Designing a minibinder against HPr kinase

The surface this binder covers on HPr kinase from Sphingomonadales spans several beta strands, neighbouring helices and the loops between them, mixing hydrophobic patches with charged side chains. All structures here, and every gain, loss or tie, are estimated by computation rather than measured.

Target sequence: MADCKNSPYQGGTMQQEGPAMDRMKRYRLDRRDSCRVCPLDDLVLLYHPRSGQTHMVISPVPEMLERMVDGAPVTASDLHDRLARDYDLGPRDVALAQVAAQLEALEALGLVCAA

Starting binder, 94 residues: KKKKKKSLFSSSGGFGGGAILTFDYDKKKDKDNEEELKYLHKFLEELLNENEDKSVVKISKEQLQLMIKILSKQDDEQFKVFLKRLIRIFKKRQ

Predicted structure:
């Protein structure tokens, strides 16, 4: 079984068709499994030592991770509301689906944990 | 609070690329021509690992140029999103 070595990029890296979210699912950063971070203006480089993977991330991901650094579990709705304090997210239903999609992608990469 | 807030989401039509580009090149490949992405991954890993005590990583103009050169050879639309951002950063730091 080579699931970790041969994780395909298709599907998850294509466009998201319609919203799919679990309003009650909670995510947190595991502060014991943090990435090393290199900001490049509005693009951020992340190195995740446990997986050995390196990521380039752009909005909304750096802003989401910044608001999860306390390690407390949050739902997509909680995180959306935190972001909305500082940013124009557009229509709520669309923005919420996008936040949820990014949380699912981050969880699939092991960068956030389901709580 | 009537302050203008910055927009957080790109809305330039379609959500074509994700906000995350991941490099993980230890898989076996059918085609041996992806050595440049493997090199980019190793380069980024070494860069980020050498900052054990530093909160700010400095990237040289030459390092940015290398990243741009490698990404510009990729056909995937996901890479183009990040390539455009890197080119903008490179020009801004001239």
């Amino acid at each position: 079984m080579a699931d970790c070595k041969n994780s395909p990029y298709q599907g998850g890296t294509m466009q998201q068709e319609g919203p799919a979210m679990d309003r009650m699912k909670r995510y947190r950063l595991d502060r014991r499994d943090s990435c090393r971070v290199c900001p490049l203006d509005d693009l951020v480089l992340l190195y995740h030592p446990r997986s050995g993977q390196t990521h380039m991330v752009i909005s909304p991901v750096p802003e989401m991770l910044e608001r999860m650094v306390d390690g407390a579990p949050v739902t997509a709705s909680d995180l959306h509301d935190r972001l909305a304090r500082d940013y124009d997210l557009g229509p709520r239903d669309v923005a919420l689906a996008q936040v949820a999609a990014q949380l699912e992608a981050l969880e699939a990469l092991g960068l956030v944990c389901a709580a | 609070k009537k302050k203008k807030k910055k927009s957080l989401f790109s809305s330039s039509g379609g959500f074509g690329g994700g906000a995350i580009l991941t490099f993980d090149y230890d898989k076996k490949k059918d085609k041996d021509n992806e050595e440049e992405l493997k090199y980019l991954h190793k380069f980024l890993e070494e860069l980020l690992n050498e900052n054990e005590d530093k909160s700010v990583v400095k990237i040289s103009k030459e390092q940015l140029q290398l990243m741009i050169k490698i990404l510009s050879k990729q056909d995937d639309e996901q890479f183009k999103v990040f390539l455009k951002r890197l080119i903008r950063i490179f020009k801004k730091r001239q």

In the starting model, a binder strand pairs with the target's Thr54 to Met56, the binder's N-terminal loop lies across the target's Pro60 and Tyr87 to Leu89, and binder helices cover the target's strands. Each candidate mutates the incumbent, the best binder so far.

What does Leu48→Phe do, where a leucine in the binder's second helix rests on the target's Cys38, Leu45 and Tyr47?

Result: The candidate is superior by the score and becomes the incumbent. Phenylalanine keeps those partners, adds the target's Arg36 and Val37, and hydrogen-bonds to Arg36 through its backbone. The broad ring probably covers this largely hydrophobic patch more fully.

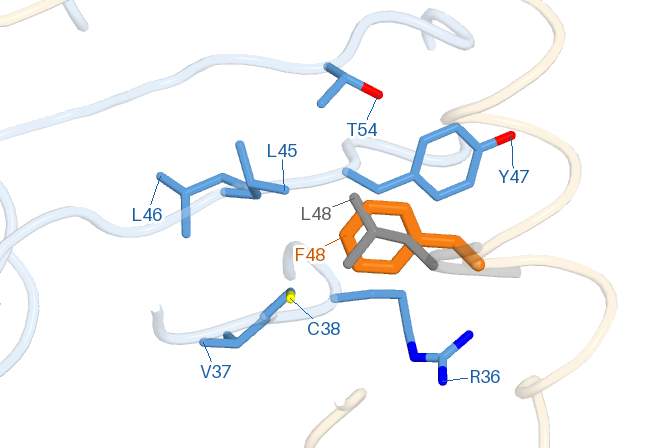
Leu48→Phe near the target's Arg36, Cys38 and Tyr47, with the old side chain gray, the new one orange and target residues blue. Throughout, dashed lines are the polar contacts of just the one model drawn; only those that persist from model to model count as bonds in the text.

How does Val56→Lys fare, replacing a binder loop residue that lies against the target's Pro39?

Result: By the score it is far inferior. Lysine finds no lasting partner, and the binder's Asp24 loses its hydrogen bond to the target's Gln53. A flexible, charged chain seems a poor substitute for compact hydrophobic contact with proline.

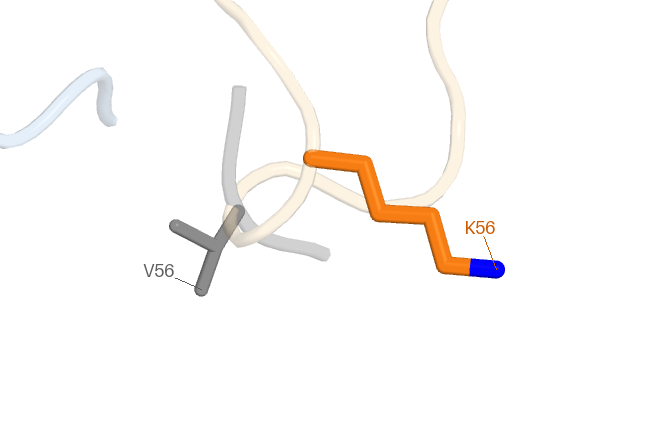
Val56→Lys, with the old binder overlaid on the new pose and no target residue near enough to draw.

What about Leu8→Ile? This binder loop leucine touches the target's Pro60, Glu63, Leu83, Tyr87 and Leu89, and shares a backbone hydrogen bond with Asp88.

Result: The score is about level, so the incumbent stays. Isoleucine gives up Leu83 and the backbone bond but keeps the rest, suggesting that either hydrophobic shape serves.

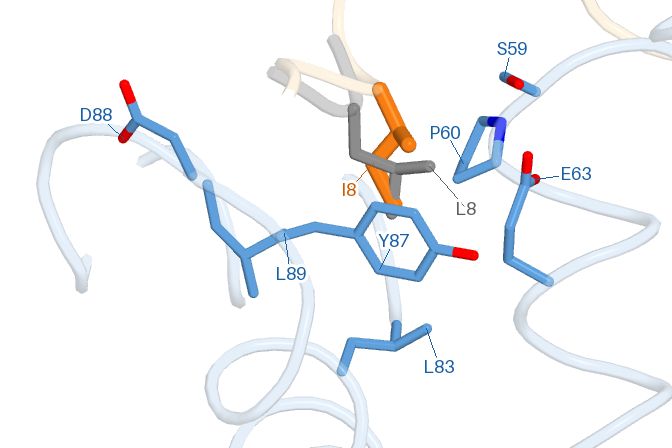
Leu8→Ile among the target's Pro60, Tyr87 and Leu89.

What follows from Ser7→Asn + Ala19→Leu + Val57→Ala + Met67→Val? The binder's Ser7 grazes the target's Asp88, and Ala19 makes a backbone bond to its Ile58. The binder's Val57 meets the target's Val37 and Cys38, and helical Met67 its Leu45.

Result: This set is far inferior by the score. Both shortened side chains lose steady contact. The binder's Leu19 moves onto the target's Leu109, while its Ile20 leaves the target's Val57, Val61 and Leu106. Lost packing and a shifted strand may both contribute.

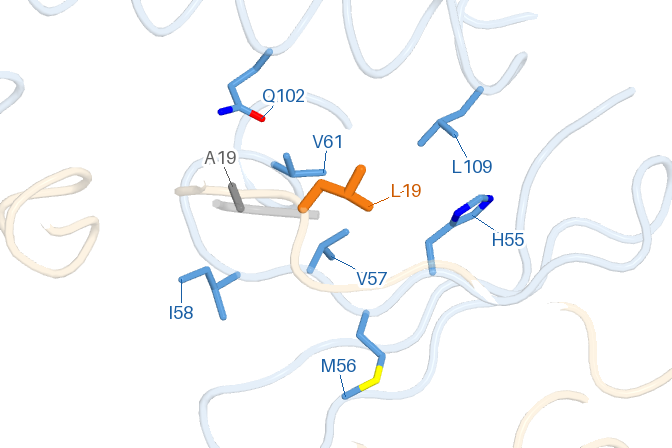
Ala19→Leu near the target's Ile58 and Leu109.

How does the binder's strand respond to Thr22→Leu, where threonine touches the target's Gln53 and hydrogen-bonds to its His55?

Result: The score rates it inferior. Leucine sits on the target's Thr54 and Met56 instead, the backbone pairing shifts, and the binder's Ile20 loses the target's Val57 and Val61. Threonine's small, polar side chain may help hold the strands in register.

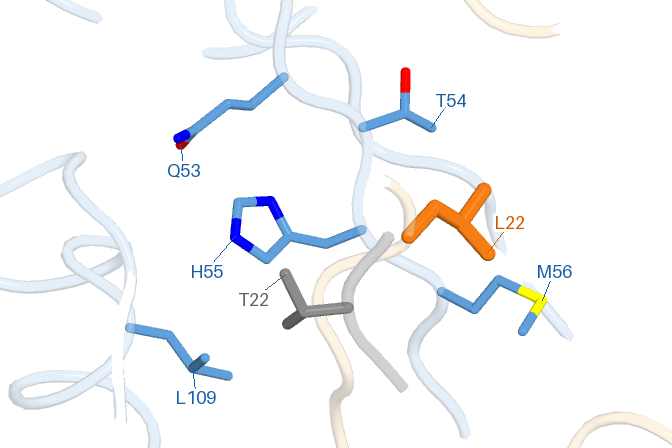
Thr22→Leu beside the target's Gln53, Thr54, His55 and Met56.

What happens with Lys27→Phe + Glu45→Ala + Phe48→Gln + Glu52→Leu? The binder's Lys27 has no steady partner, Glu45 touches the target's Tyr47, Phe48 covers the patch around it, and Glu52 brushes the target's Arg36.

Result: The combination is far inferior by the score. Glutamine retains only Arg36, Ala45 still meets Tyr47, and the other two make no stable contact. Losing the ring is the likeliest cause, though it is not isolated here.

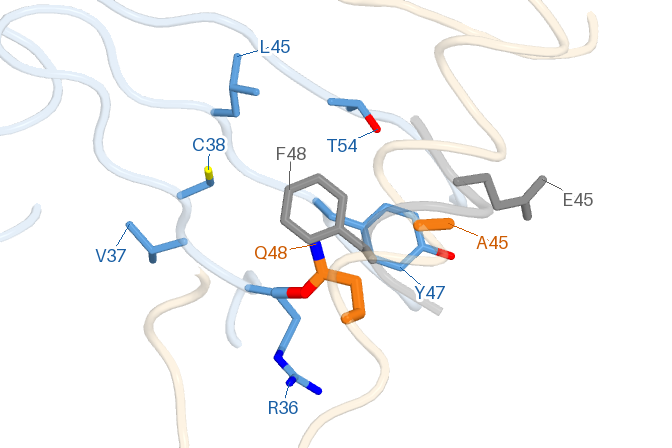
Phe48→Gln + Glu45→Ala by the target's Arg36, Leu45 and Tyr47.

And Ser7→Asn + Leu8→Ile + Gly16→Pro + Asp24→Ser, all in binder loops? Ser7 skims the target's Asp88, Leu8 lies by its Pro60 and Tyr87, Gly16 makes a backbone bond to its Gln102, and Asp24 hydrogen-bonds to its Gln53.

Result: Superior by the score, this becomes the incumbent, with all four mutations carried forward. The hydrogen bonds at positions 8, 16 and 24 disappear, but the binder's Phe15 settles on the target's Met56 and Ile58, and its Ser55 pairs with the target's Val37. Proline may stiffen the loop usefully, although no single mutation can be credited.

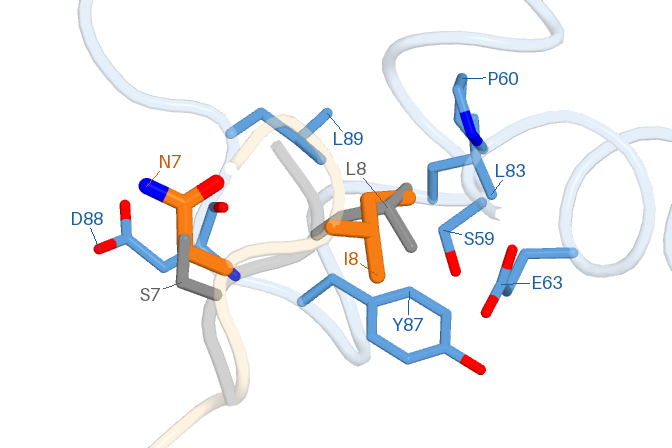
Leu8→Ile + Ser7→Asn near the target's Pro60, Tyr87 and Asp88.

What comes of Phe15→Leu + Gly18→Asn + Lys54→Leu + Val57→Ile? In the binder's loops, Phe15 covers the target's Met56 and Ile58, Gly18 and Lys54 lightly touch its Ile58 and Arg36 respectively, and Val57 pairs with its Val37.

Result: The candidate is inferior by the score. Leu54 gains a backbone bond to the target's Arg36, but Leu15 leaves its hydrophobic patch and the binder's Phe82 loses the target's Leu43 and Leu45. The lost packing plausibly outweighs the gains.

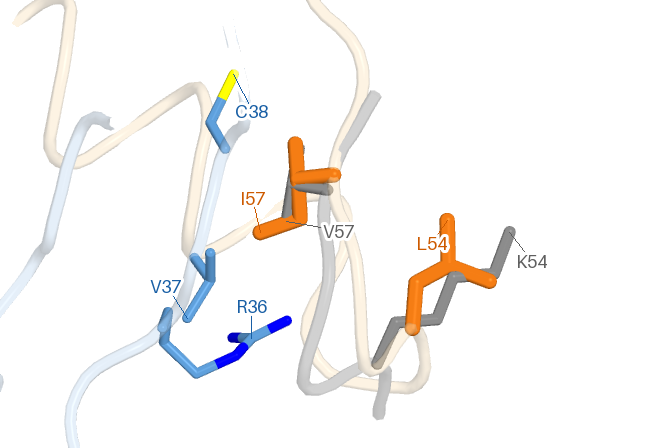
Val57→Ile + Lys54→Leu beside the target's Arg36, Val37 and Cys38.

How does Ile8→Leu + Phe48→Ile + Leu64→Met + Arg93→His compare? The binder's Ile8 rests by the target's Pro60, Phe48 spans its Arg36 to Cys38, Leu45 and Tyr47, Leu64 grazes its Leu40, and Arg93 forms a salt bridge with its Asp41.

Result: By the score it is far inferior. Leu8 gains contacts and Met64 changes little, but Ile48 reaches only the target's Arg36 and Tyr47, and histidine makes a hydrogen bond in place of the salt bridge. Since the swap at position 8 was neutral earlier, positions 48 and 93 are likelier causes.

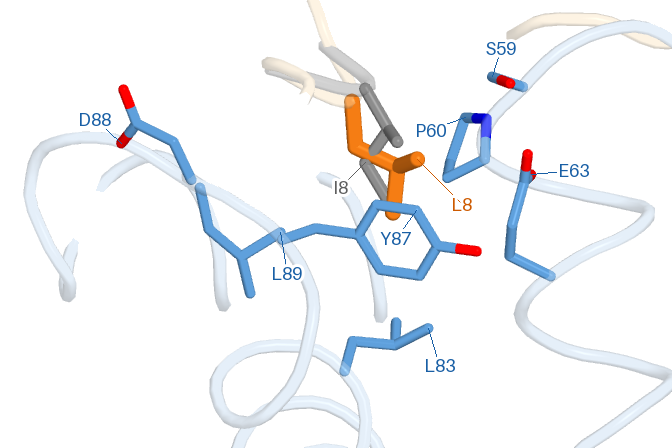
Ile8→Leu among the target's Pro60, Leu83, Tyr87 and Leu89.

What does Leu86→Phe do in the binder's fourth helix, where leucine only just reaches the target's Leu40 and Leu43?

Result: It proves far inferior by the score. The ring packs against both and against the target's Met56, while the binder's Phe82 loses the target's Leu45. Crowding is possible, but the contacts alone do not explain so large a drop.

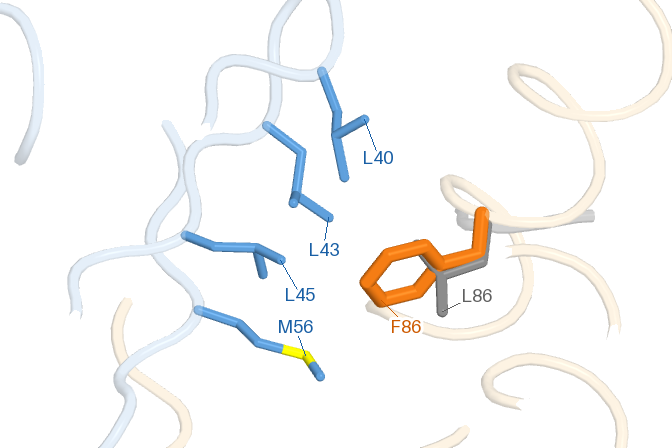
Leu86→Phe near the target's Leu40, Leu43 and Met56, with the old binder overlaid on the new pose.

What about Lys6→Arg, at a binder loop position whose backbone bonds to the target's Asp88?

Result: The score is essentially unchanged, and lysine stays. Arginine keeps that bond and adds a hydrogen bond to the target's Ser59 and a salt bridge with its Glu63. Such polar contacts may only repay the cost of displacing water.

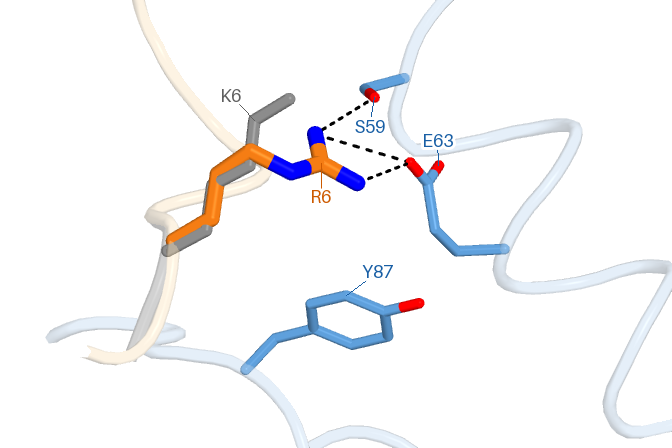
Lys6→Arg beside the target's Ser59, Glu63 and Tyr87.

How does Ala19→Leu fare alone, just before the binder's strand, where alanine's backbone bonds to the target's Ile58?

Result: The mutation is inferior by the score. Leucine again turns to the target's Leu109, the binder's Gly18 takes over the Ile58 bond, and its Phe15 loses the target's Met56 and Ile58. The extra bulk seems hard to fit without displacing neighbours.

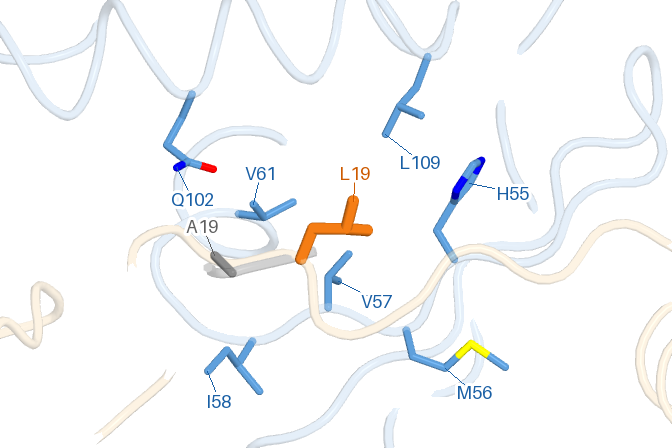
Ala19→Leu near the target's Met56, Ile58 and Leu109.

What follows from Lys5→Arg? This binder loop lysine hydrogen-bonds to the backbone of the target's Ala84 and lies along its Asp86, Tyr87 and Asp88.

Result: The two are roughly tied by the score, leaving the incumbent in place. Arginine keeps all but the Asp88 contact, so either long, positive side chain appears to suit this acidic loop.

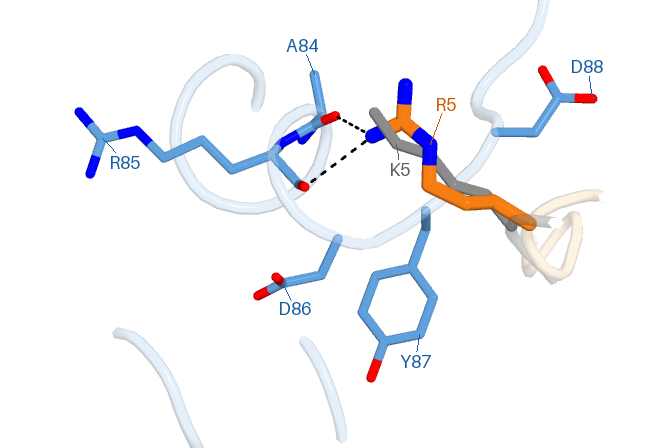
Lys5→Arg by the target's Ala84, Asp86, Tyr87 and Asp88.

And Arg93→Phe, where the binder's fourth helix makes its salt bridge to the target's Asp41?

Result: The score finds it inferior. Phenylalanine has no steady partner, though the binder's Lys92 now pairs with Asp41. That substitute bridge apparently cannot make up for the arginine.

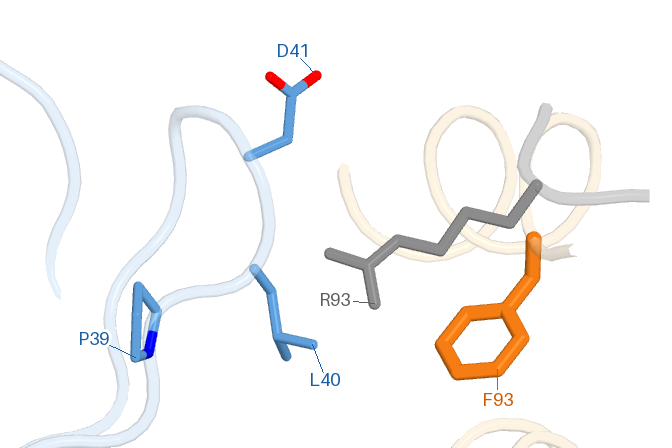
Arg93→Phe near the target's Pro39, Leu40 and Asp41.

What happens with Phe9→Tyr + Phe15→Tyr + Thr22→Tyr + Val57→Ile? The binder's Phe9 sits among the target's Pro60, Leu89, Ala95 and Gln98, and Phe15 on its Met56 and Ile58. The binder's Thr22 bonds to the target's His55, and Val57 to its Val37.

Result: Together they are far inferior by the score. Ile57 adds contacts, but Tyr9 loses Ala95 and Gln98, Tyr15 largely withdraws, and Tyr22 abandons His55 for Met56. Added hydroxyls may suit the hydrophobic sites poorly, and position 22 again loses its polar partner.

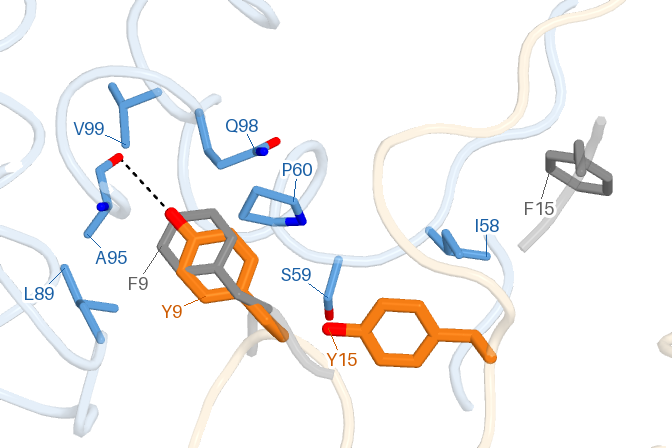
Phe9→Tyr + Phe15→Tyr near the target's Ile58, Pro60, Leu89 and Ala95.

How does Phe9→Trp + Phe15→Tyr + Ala19→Leu + Glu52→Pro compare? The binder's Phe9 lies between the target's Pro60 and Ala95, Phe15 and Ala19 both meet its Ile58, and Glu52 skims its Arg36.

Result: This candidate is far inferior by the score. Tryptophan keeps its predecessor's partners and bonds to the backbone of the target's Leu89. Leu19 retains the Ile58 bond this time, but Tyr15 has no steady contact. Tyr15 and Leu19, which was unfavorable alone, are plausible causes, so tryptophan's own effect remains unknown.

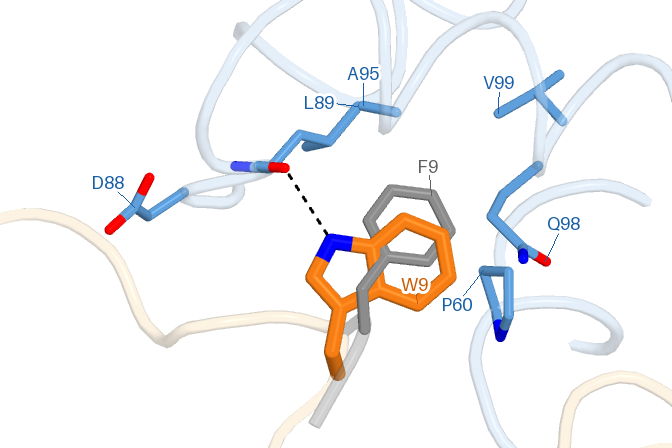
Phe9→Trp among the target's Pro60, Leu89, Ala95 and Gln98.

The best design overall carries Ser7→Asn + Leu8→Ile + Gly16→Pro + Asp24→Ser + Leu48→Phe. It is far superior to the start by the score, and its interface is predicted with confidence.

Final binder: KKKKKKNIFSSSGGFPGGAILTFSYDKKKDKDNEEELKYLHKFLEELFNENEDKSVVKISKEQLQLMIKILSKQDDEQFKVFLKRLIRIFKKRQ

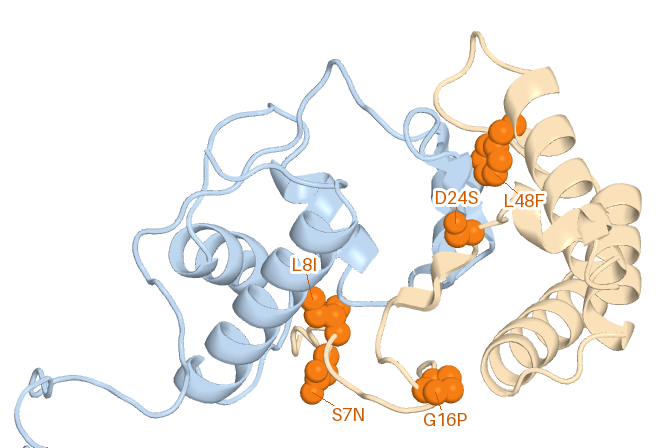
The whole final complex, with the target pale blue, the binder pale orange and side chains that differ from the start as orange spheres.

What does this target want from a binder? The predictions favor a strand paired along the target's Thr54 to Ile58, with small Ala19, hydrophobic Ile20 and hydrogen-bonding Thr22 on the binder's side. Around it, they favor phenylalanine at binder position 48 over the target's Cys38, Leu45 and Tyr47, valine at 56 against its Pro39, and arginine at 93 facing its Asp41.

In the binder's N-terminal loop, lysine or arginine serves at 5 and 6, and leucine or isoleucine at 8. Phe9 and Phe15 appear worth keeping, as do Val57 and Met67 further along, although these were changed only in groups. The predictions argue against leucine at binder positions 19 or 22, lysine at 56, and phenylalanine at 86 or 93. Extra contacts seem to help little when they displace packing that is already there.